# Binding the loops and helical face of an Aurantimonas exonuclease domain

This site, on an exonuclease domain-containing protein from Aurantimonas, mixes exposed hydrophobic side chains with charged ones across loops and helices. A binder has to cover the greasy surface without burying polar groups that have no partner.

Target sequence: MSTLVFKTETSGLVKFDRPLSDQSQPRMVQLGAVIYDGKRAEAASMCFLIRPDGWTSAEDARKVHSITPRRAELYGIRVKSALACFMDMVRSAGEVIAYNEAFDSAVIDIELLRIKAAPPEWRRPGLRRSCAMVEAGQVANGGKSMKLPAAHLALTGDEYVPTHNGLDDARAAARIWFATCDKRERAA

Starting design, a 66-residue helical minibinder: DEDREEFKEFQKLNDKFYKITQKIKKKFKKKGKDDEDFQNALQMLYAAVRYDEKAFEEIEKAIEKM

Modelled complex:
Amino acid sequence: MSTLVFKTETSGLVKFDRPLSDQSQPRMVQLGAVIYDGKRAEAASMCFLIRPDGWTSAEDARKVHSITPRRAELYGIRVKSALACFMDMVRSAGEVIAYNEAFDSAVIDIELLRIKAAPPEWRRPGLRRSCAMVEAGQVANGGKSMKLPAAHLALTGDEYVPTHNGLDDARAAARIWFATCDKRERAA
Amino acid sequence: DEDREEFKEFQKLNDKFYKITQKIKKKFKKKGKDDEDFQNALQMLYAAVRYDEKAFEEIEKAIEKM
């Protein structure tokens, strides 16, 4: 079973008590993803800065996640293009993982709503979704969630220092996820 | 046309989620503040019901019994 692990970077926090289509929702500024085959070998990856679509001021974005507005404007791709690549990877996956999966999936949904798209592969029956943060907390921290670096140390024994690269964070989440699965299997 | 129907269904489920959050807020008298604990609880609810119309219906039934 192929495992897709992804990470978004955003301009702010999702407001779950408002419509996901609401103007106040954050925008995705980076999308990183990696897919592993059934033997946990990395098969493909993507990491895209997302070009602002005329709504983000330079001042609003400059202090978010070390991604400057100028860098996003110069090197970002259109959100439709990034989502198309991402959905091709989703089509190949049996499961989808993120460290904070519900949050990152909501960010994808916010962007899908804005471009008026509903890819069937994203919502298909049989696509399994798991949150590495929740599951790692269950097996290694008494049910309490940990921040990604703490979970990485607890589950893998190695330190992880977050980077400005969403793909690096996705790979760290994958290491946490696979170690969590192994720990759960040993306890069964 | 088929894409438009799929998007309308996606939009409808997101509108249903919003309505559920408003019912929860009303019954527990949460007055629109940016409470991190409340947002975390709503995120967990989103994870449980997203894309699943049956899950939405069961949650609505449970809320109405409160």

All structures and binding changes come from a prediction model's assessment of each interface, not from measurement. Each variant is compared with its parent, the best design so far, and substitutions are always in the binder.

## Helix 2 and the loop that follows

The first variant combines Glu9 to Met, Phe17 to Tyr, Gln43 to Met and Tyr46 to Gly, and it ranks far lower. In the parent, Tyr46 lies against target Phe16, Leu20 and Ala106 and hydrogen-bonds to Asp109, while Gln43 bonds to target Asn100. Neither glycine nor methionine can replace those bonds, which may explain why the model cannot place this binder reliably.

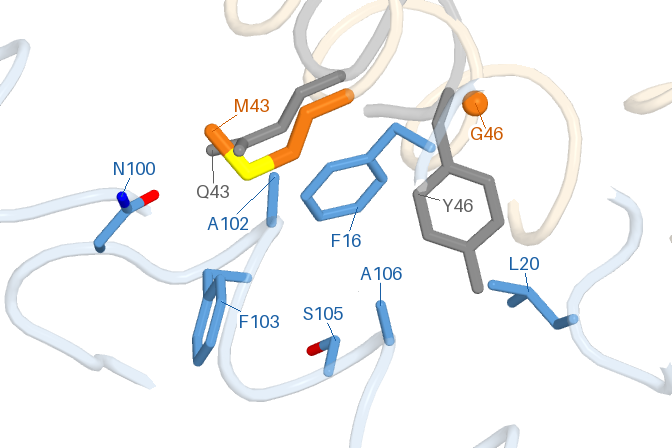
Gln43 to Met and Tyr46 to Gly near target Phe16, Asn100 and Ala106, with old side chains gray, new ones orange and target residues blue. The close-ups each come from a single predicted structure, whose polar contacts are dashed; a bond that most other predictions lack is treated as absent in the text.

Thr21 to Ala, Ala48 to Met, Arg50 to Asn and Tyr51 to Phe together are computed to be favorable. Arg50 pairs with target Glu101 but sits near the like charge of Arg129; neutral Asn50 instead hydrogen-bonds to target Arg123. Phe51 stays against that arginine, giving up the tyrosine's bonds to target Asp109 and Trp122. Positions 21 and 48 make little or no contact. Relief of repulsion may contribute, and all four substitutions carry forward.

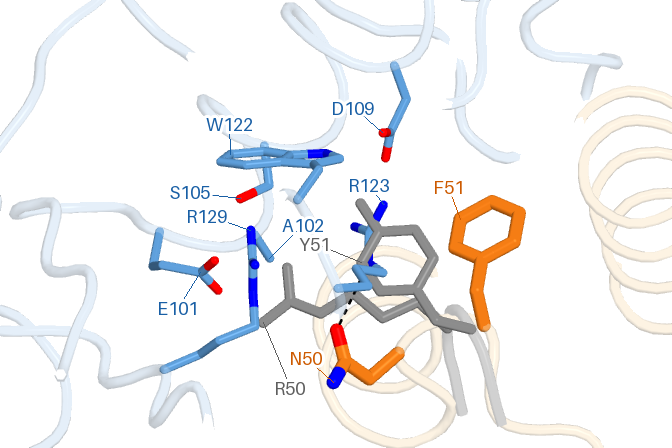
Tyr51 to Phe and Arg50 to Asn with target Glu101, Asp109, Trp122, Arg123 and Arg129.

With Asn14 to Met, Phe38 to Leu, Leu42 to Tyr and Tyr46 to Asp, predicted binding is much weaker. Asp46 forms a salt bridge with target Arg123, but lies near Glu101 and loses the ring's hydrophobic contacts. The binder shifts, and Tyr18, Gln22, Lys25 and positions 38 and 42 all lose contacts with target Asp17. One new ion pair apparently cannot pay for this.

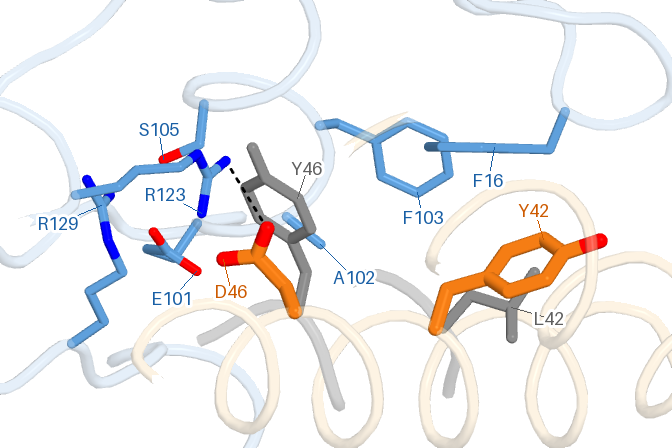
Tyr46 to Asp and Leu42 to Tyr near target Phe16, Glu101 and Arg123, with the parent laid onto the variant's pose.

## Around target Phe16 and Asp17

The next variant carries Phe17 to Val, Lys25 to Ile, Phe38 to Trp and Gln39 to Asn, and is far less likely to bind, by the model. Ile25 touches target Asp17 but cannot keep lysine's salt bridge. Asn39, one carbon shorter than glutamine, no longer reaches that aspartate or the target Phe16 backbone. Val17 and Trp38 make no lasting contact. Leaving the carboxylate short of partners is a plausible cost.

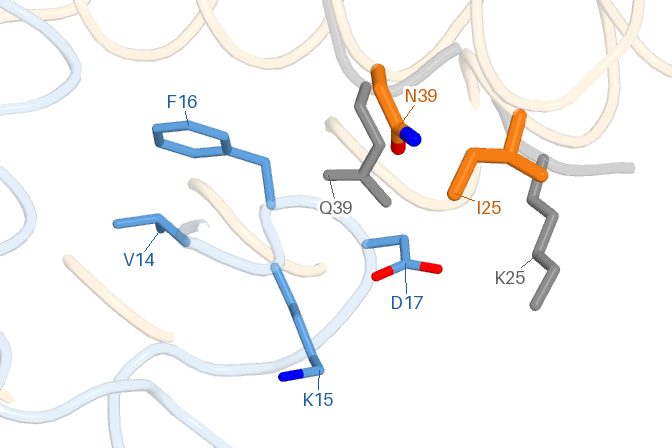
Gln39 to Asn and Lys25 to Ile beside target Lys15, Phe16 and Asp17.

Combining Tyr18 to Ile, Gln43 to Val, Tyr46 to Arg and Asn50 to Gln is computed to be strongly unfavorable. The binder moves: Arg46 leaves target Phe16 and Leu20 for Met133 and Val134, Val43 loses the bond to target Asn100, and Gln50 trades target Arg123 for Leu127 and Arg129. Ile18 stays on its loop, but the binder's Gln39 loses its hydrogen bonds. The new contacts seem a poor exchange.

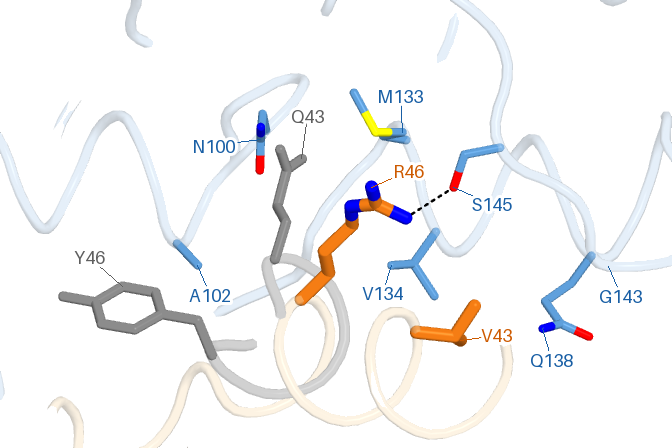
Tyr46 to Arg and Gln43 to Val near target Asn100, Met133 and Val134, with the parent laid onto the variant's pose.

A variant with Asn14 to Ala, Gln43 to Lys, Val49 to Phe and Lys54 to Glu ranks higher. Lys43 keeps the hydrogen bond to target Asn100 and lies along Phe16 and Ala102, a setting that suits a long carbon chain with a polar tip. Ala14 gives up a bond to the target Leu20 backbone, while the binder's Phe51 gains contact with target Asp109. Positions 49 and 54 stay off the interface. No single substitution can be credited, and all four enter the parent.

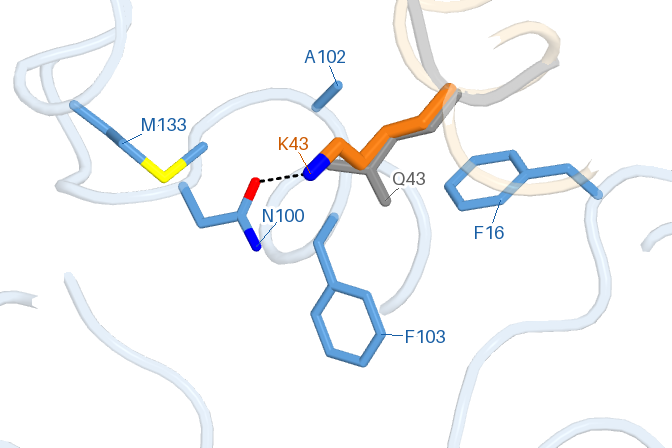
Gln43 to Lys among target Phe16, Asn100, Ala102 and Phe103.

## The start of helix 1

Pairing Phe7 to Met with Phe10 to Ile drops the design far down the ranking. The parent's rings cover a largely hydrophobic patch, Phe7 on target Leu113 and Lys116 through Ala118, and Phe10 on target Asp109, Leu112, Leu113 and Ala118. The model finds no dependable placement, suggesting that hydrophobicity without the rings' size and shape is insufficient.

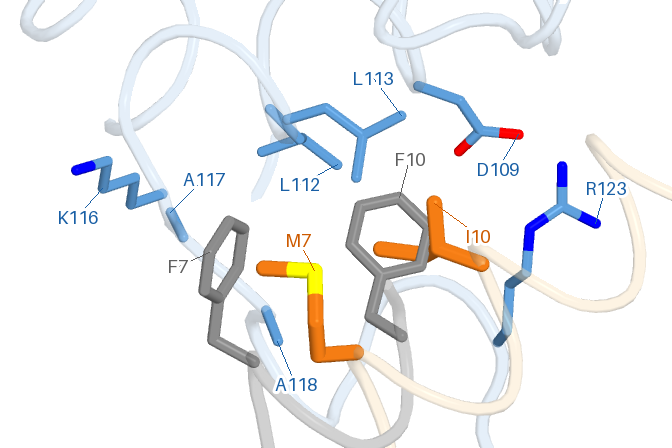
Phe7 to Met and Phe10 to Ile near target Leu112, Leu113, Lys116 and Ala118.

Glu6 to Met with Phe38 to Leu is predicted to bind more tightly. Glu6 only grazes target Ala118, whereas Met6 rests on Pro120, plausibly extending the hydrophobic patch. Leu38 retains contact with target Asp17, although the binder's Asp35 now sits near that like charge. Both substitutions are kept. Leu38 also appears in the earlier, shifted variant, a reminder that a group's outcome says little about each member.

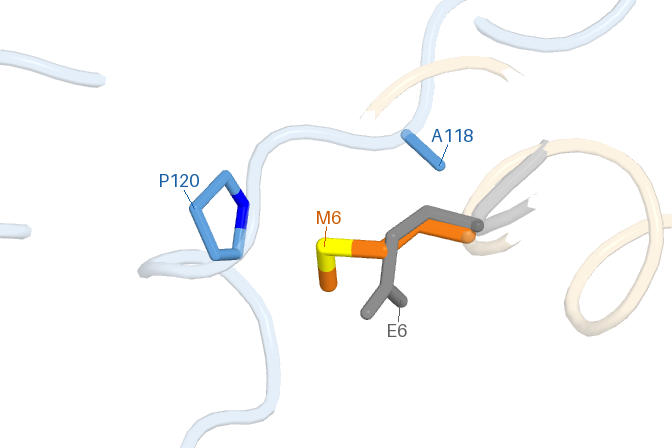
Glu6 to Met beside target Ala118 and Pro120.

## Position 43 and its partners on both helices

Phe7 to Leu, Gln22 to Phe, Leu42 to Phe and Lys43 to Gln together are computed to be highly unfavorable. They remove a ring from the target Leu113 patch, eliminate Gln22's bond to the target Asp17 backbone and add bulk beside target Phe16. No trustworthy pose emerges. Glutamine serves at position 43 in earlier parents, so the other three are likelier causes.

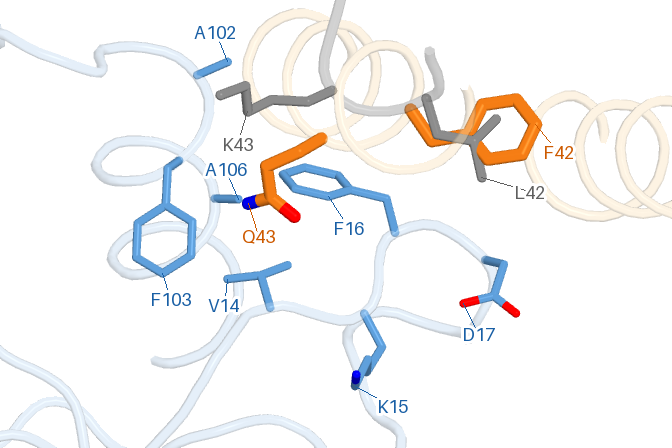
Lys43 to Gln and Leu42 to Phe near target Phe16, Asp17 and Ala102, with the variant laid onto the parent's pose.

The model considers a variant with Phe10 to Met, Phe17 to Ala, Lys43 to Glu and Ala47 to Gly much less likely to bind. Met10 reaches the same target residues as the ring, and Glu43 still bonds to target Asn100, though it loses Ala102. These modest changes do not explain so large a drop. Ala17 and Gly47, both largely out of contact, might weaken the binder's own fold.

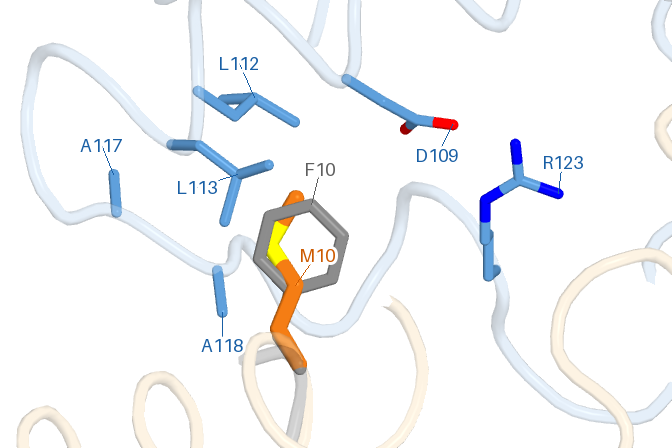
Phe10 to Met among target Asp109, Leu112, Leu113 and Ala118.

For Phe17 to Glu, Tyr18 to Trp, Lys25 to Ile and Lys43 to Leu, the ranking is far lower. Trp18 preserves contact with target Asp17, Arg18 and Pro19, and Glu17 makes no steady contact. Leu43 fits against target Phe16, Ala102 and Phe103 but cannot bond to Asn100. Target Asp17 loses both its salt bridge and its backbone bond to the binder's Gln22, so packing appears not to replace polar pairing.

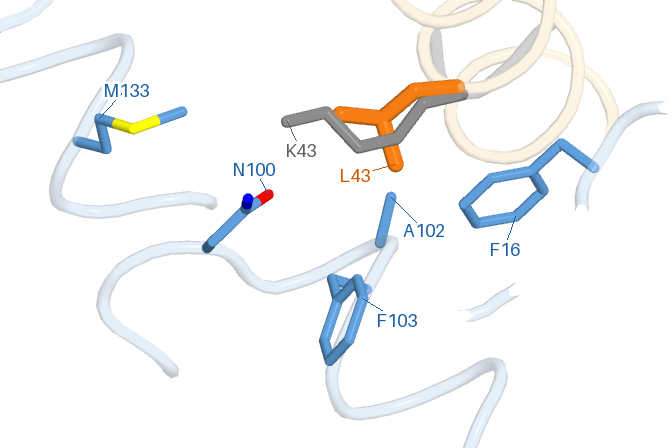
Lys43 to Leu among target Phe16, Asn100, Ala102 and Phe103.

Met6 to Leu with Lys43 to His is predicted to bind much more weakly. Leu6 only brushes target Pro120, and His43 keeps target Phe16 but loses Asn100 and Ala102. Both replacements are shorter and less flexible, so reach may matter at either position.

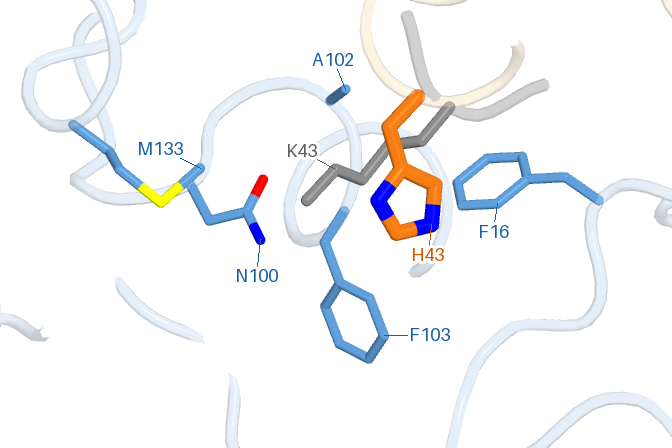
Lys43 to His near target Phe16, Asn100 and Ala102.

## Contacts with the target's loops and Asp109

Taken together, Gln22 to Glu, Leu38 to Met, Leu42 to Phe and Asn50 to Leu rank far below the parent. Glu22 puts negative charge at a position facing target Asp17, Met38 and Phe42 alter the packing there, and Leu50 cannot hydrogen-bond to target Arg123. The model settles on no convincing pose, leaving the cause uncertain.

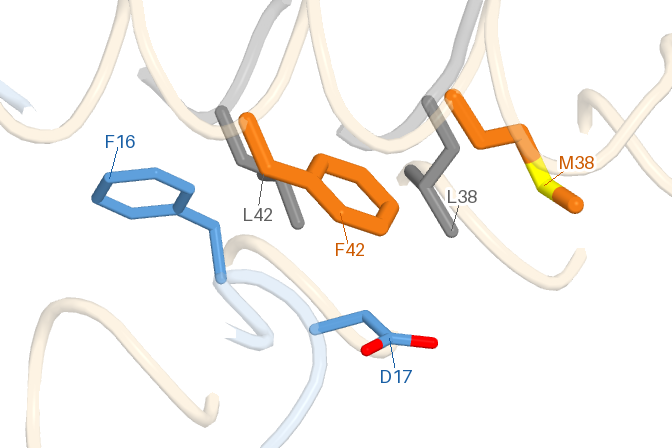
Leu42 to Phe and Leu38 to Met beside target Phe16 and Asp17.

The set Ala14 to Glu, Tyr18 to Phe, Gln22 to Glu and Phe51 to Tyr is computed to be very unfavorable. Glu14 adds contacts, including a bond to the target Leu20 backbone, and Tyr51 keeps phenylalanine's partners. However, Phe18, Glu22 and Leu38 all lose touch with target Asp17. That loss, and the charge of Glu14 against target Leu20 and Leu113, may outweigh the gains.

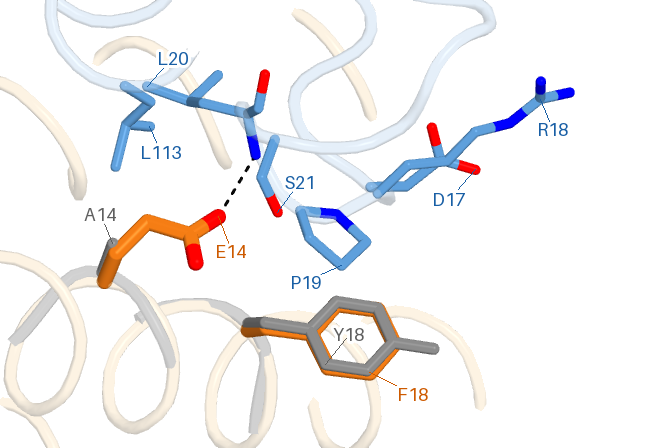
Tyr18 to Phe and Ala14 to Glu near target Asp17, Pro19, Leu20 and Leu113.

With Tyr46 to Ser and Phe51 to Leu, the design is far less likely to bind, by the model. Both parent rings contact target Asp109, and the variant has no well-defined placement. Serine keeps a hydroxyl but is probably too short to deliver it, or to cover target Phe16 and Leu20.

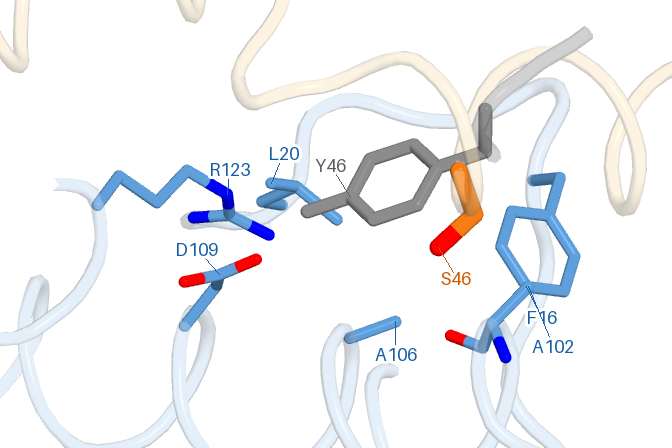
Tyr46 to Ser near target Phe16, Leu20 and Asp109, with the variant laid onto the parent's pose.

A variant bearing Phe7 to Tyr, Phe17 to Ile, Tyr46 to His and Phe51 to Ile ranks much lower. Tyr7 adds a hydroxyl at the position facing target Leu113, His46 offers a smaller, more polar ring, and Ile51 removes the ring against target Arg123. With no reliable pose, their effects cannot be separated.

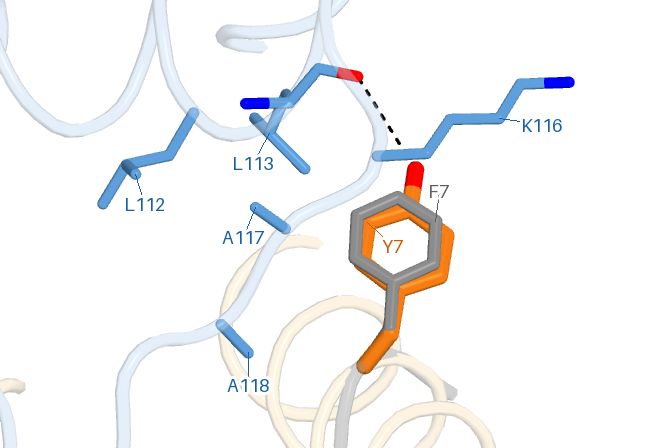
Phe7 to Tyr near target Leu113, Lys116, Ala117 and Ala118.

## What the target asks of a binder

The best design is the variant that introduces Met6 and Leu38. It ranks far above the start, with a confidently predicted interface.

Final sequence: DEDREMFKEFQKLADKFYKIAQKIKKKFKKKGKDDEDLQNALKMLYAMFNFDEEAFEEIEKAIEKM

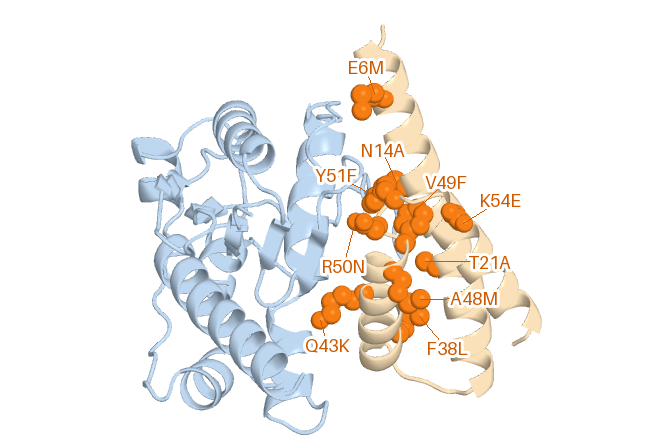
The final complex, with the target pale blue, the binder pale orange and side chains that differ from the start as orange spheres.

Since every variant changes several residues, these preferences are inferences. The predictions favor phenylalanines at binder positions 7 and 10 over the target Leu113 patch, extended by Met6 on target Pro120. They favor Tyr46 spanning target Phe16, Leu20 and Asp109, and a long hydrogen-bond donor such as Lys43 for target Asn100. Around target Asp17, they favor packing from Tyr18, Leu38 and Leu42 with polar partners from Gln22, Lys25 and Gln39. Neutral Asn50 and aromatic Phe51 suit target Arg123.

The predictions argue against shrinking the aromatic anchors, enlarging Leu42, placing an acid at position 22, or making position 25 or 43 purely hydrophobic. They also support keeping the binder's Phe17: its contact is slight, but every variant that replaces it ranks far lower.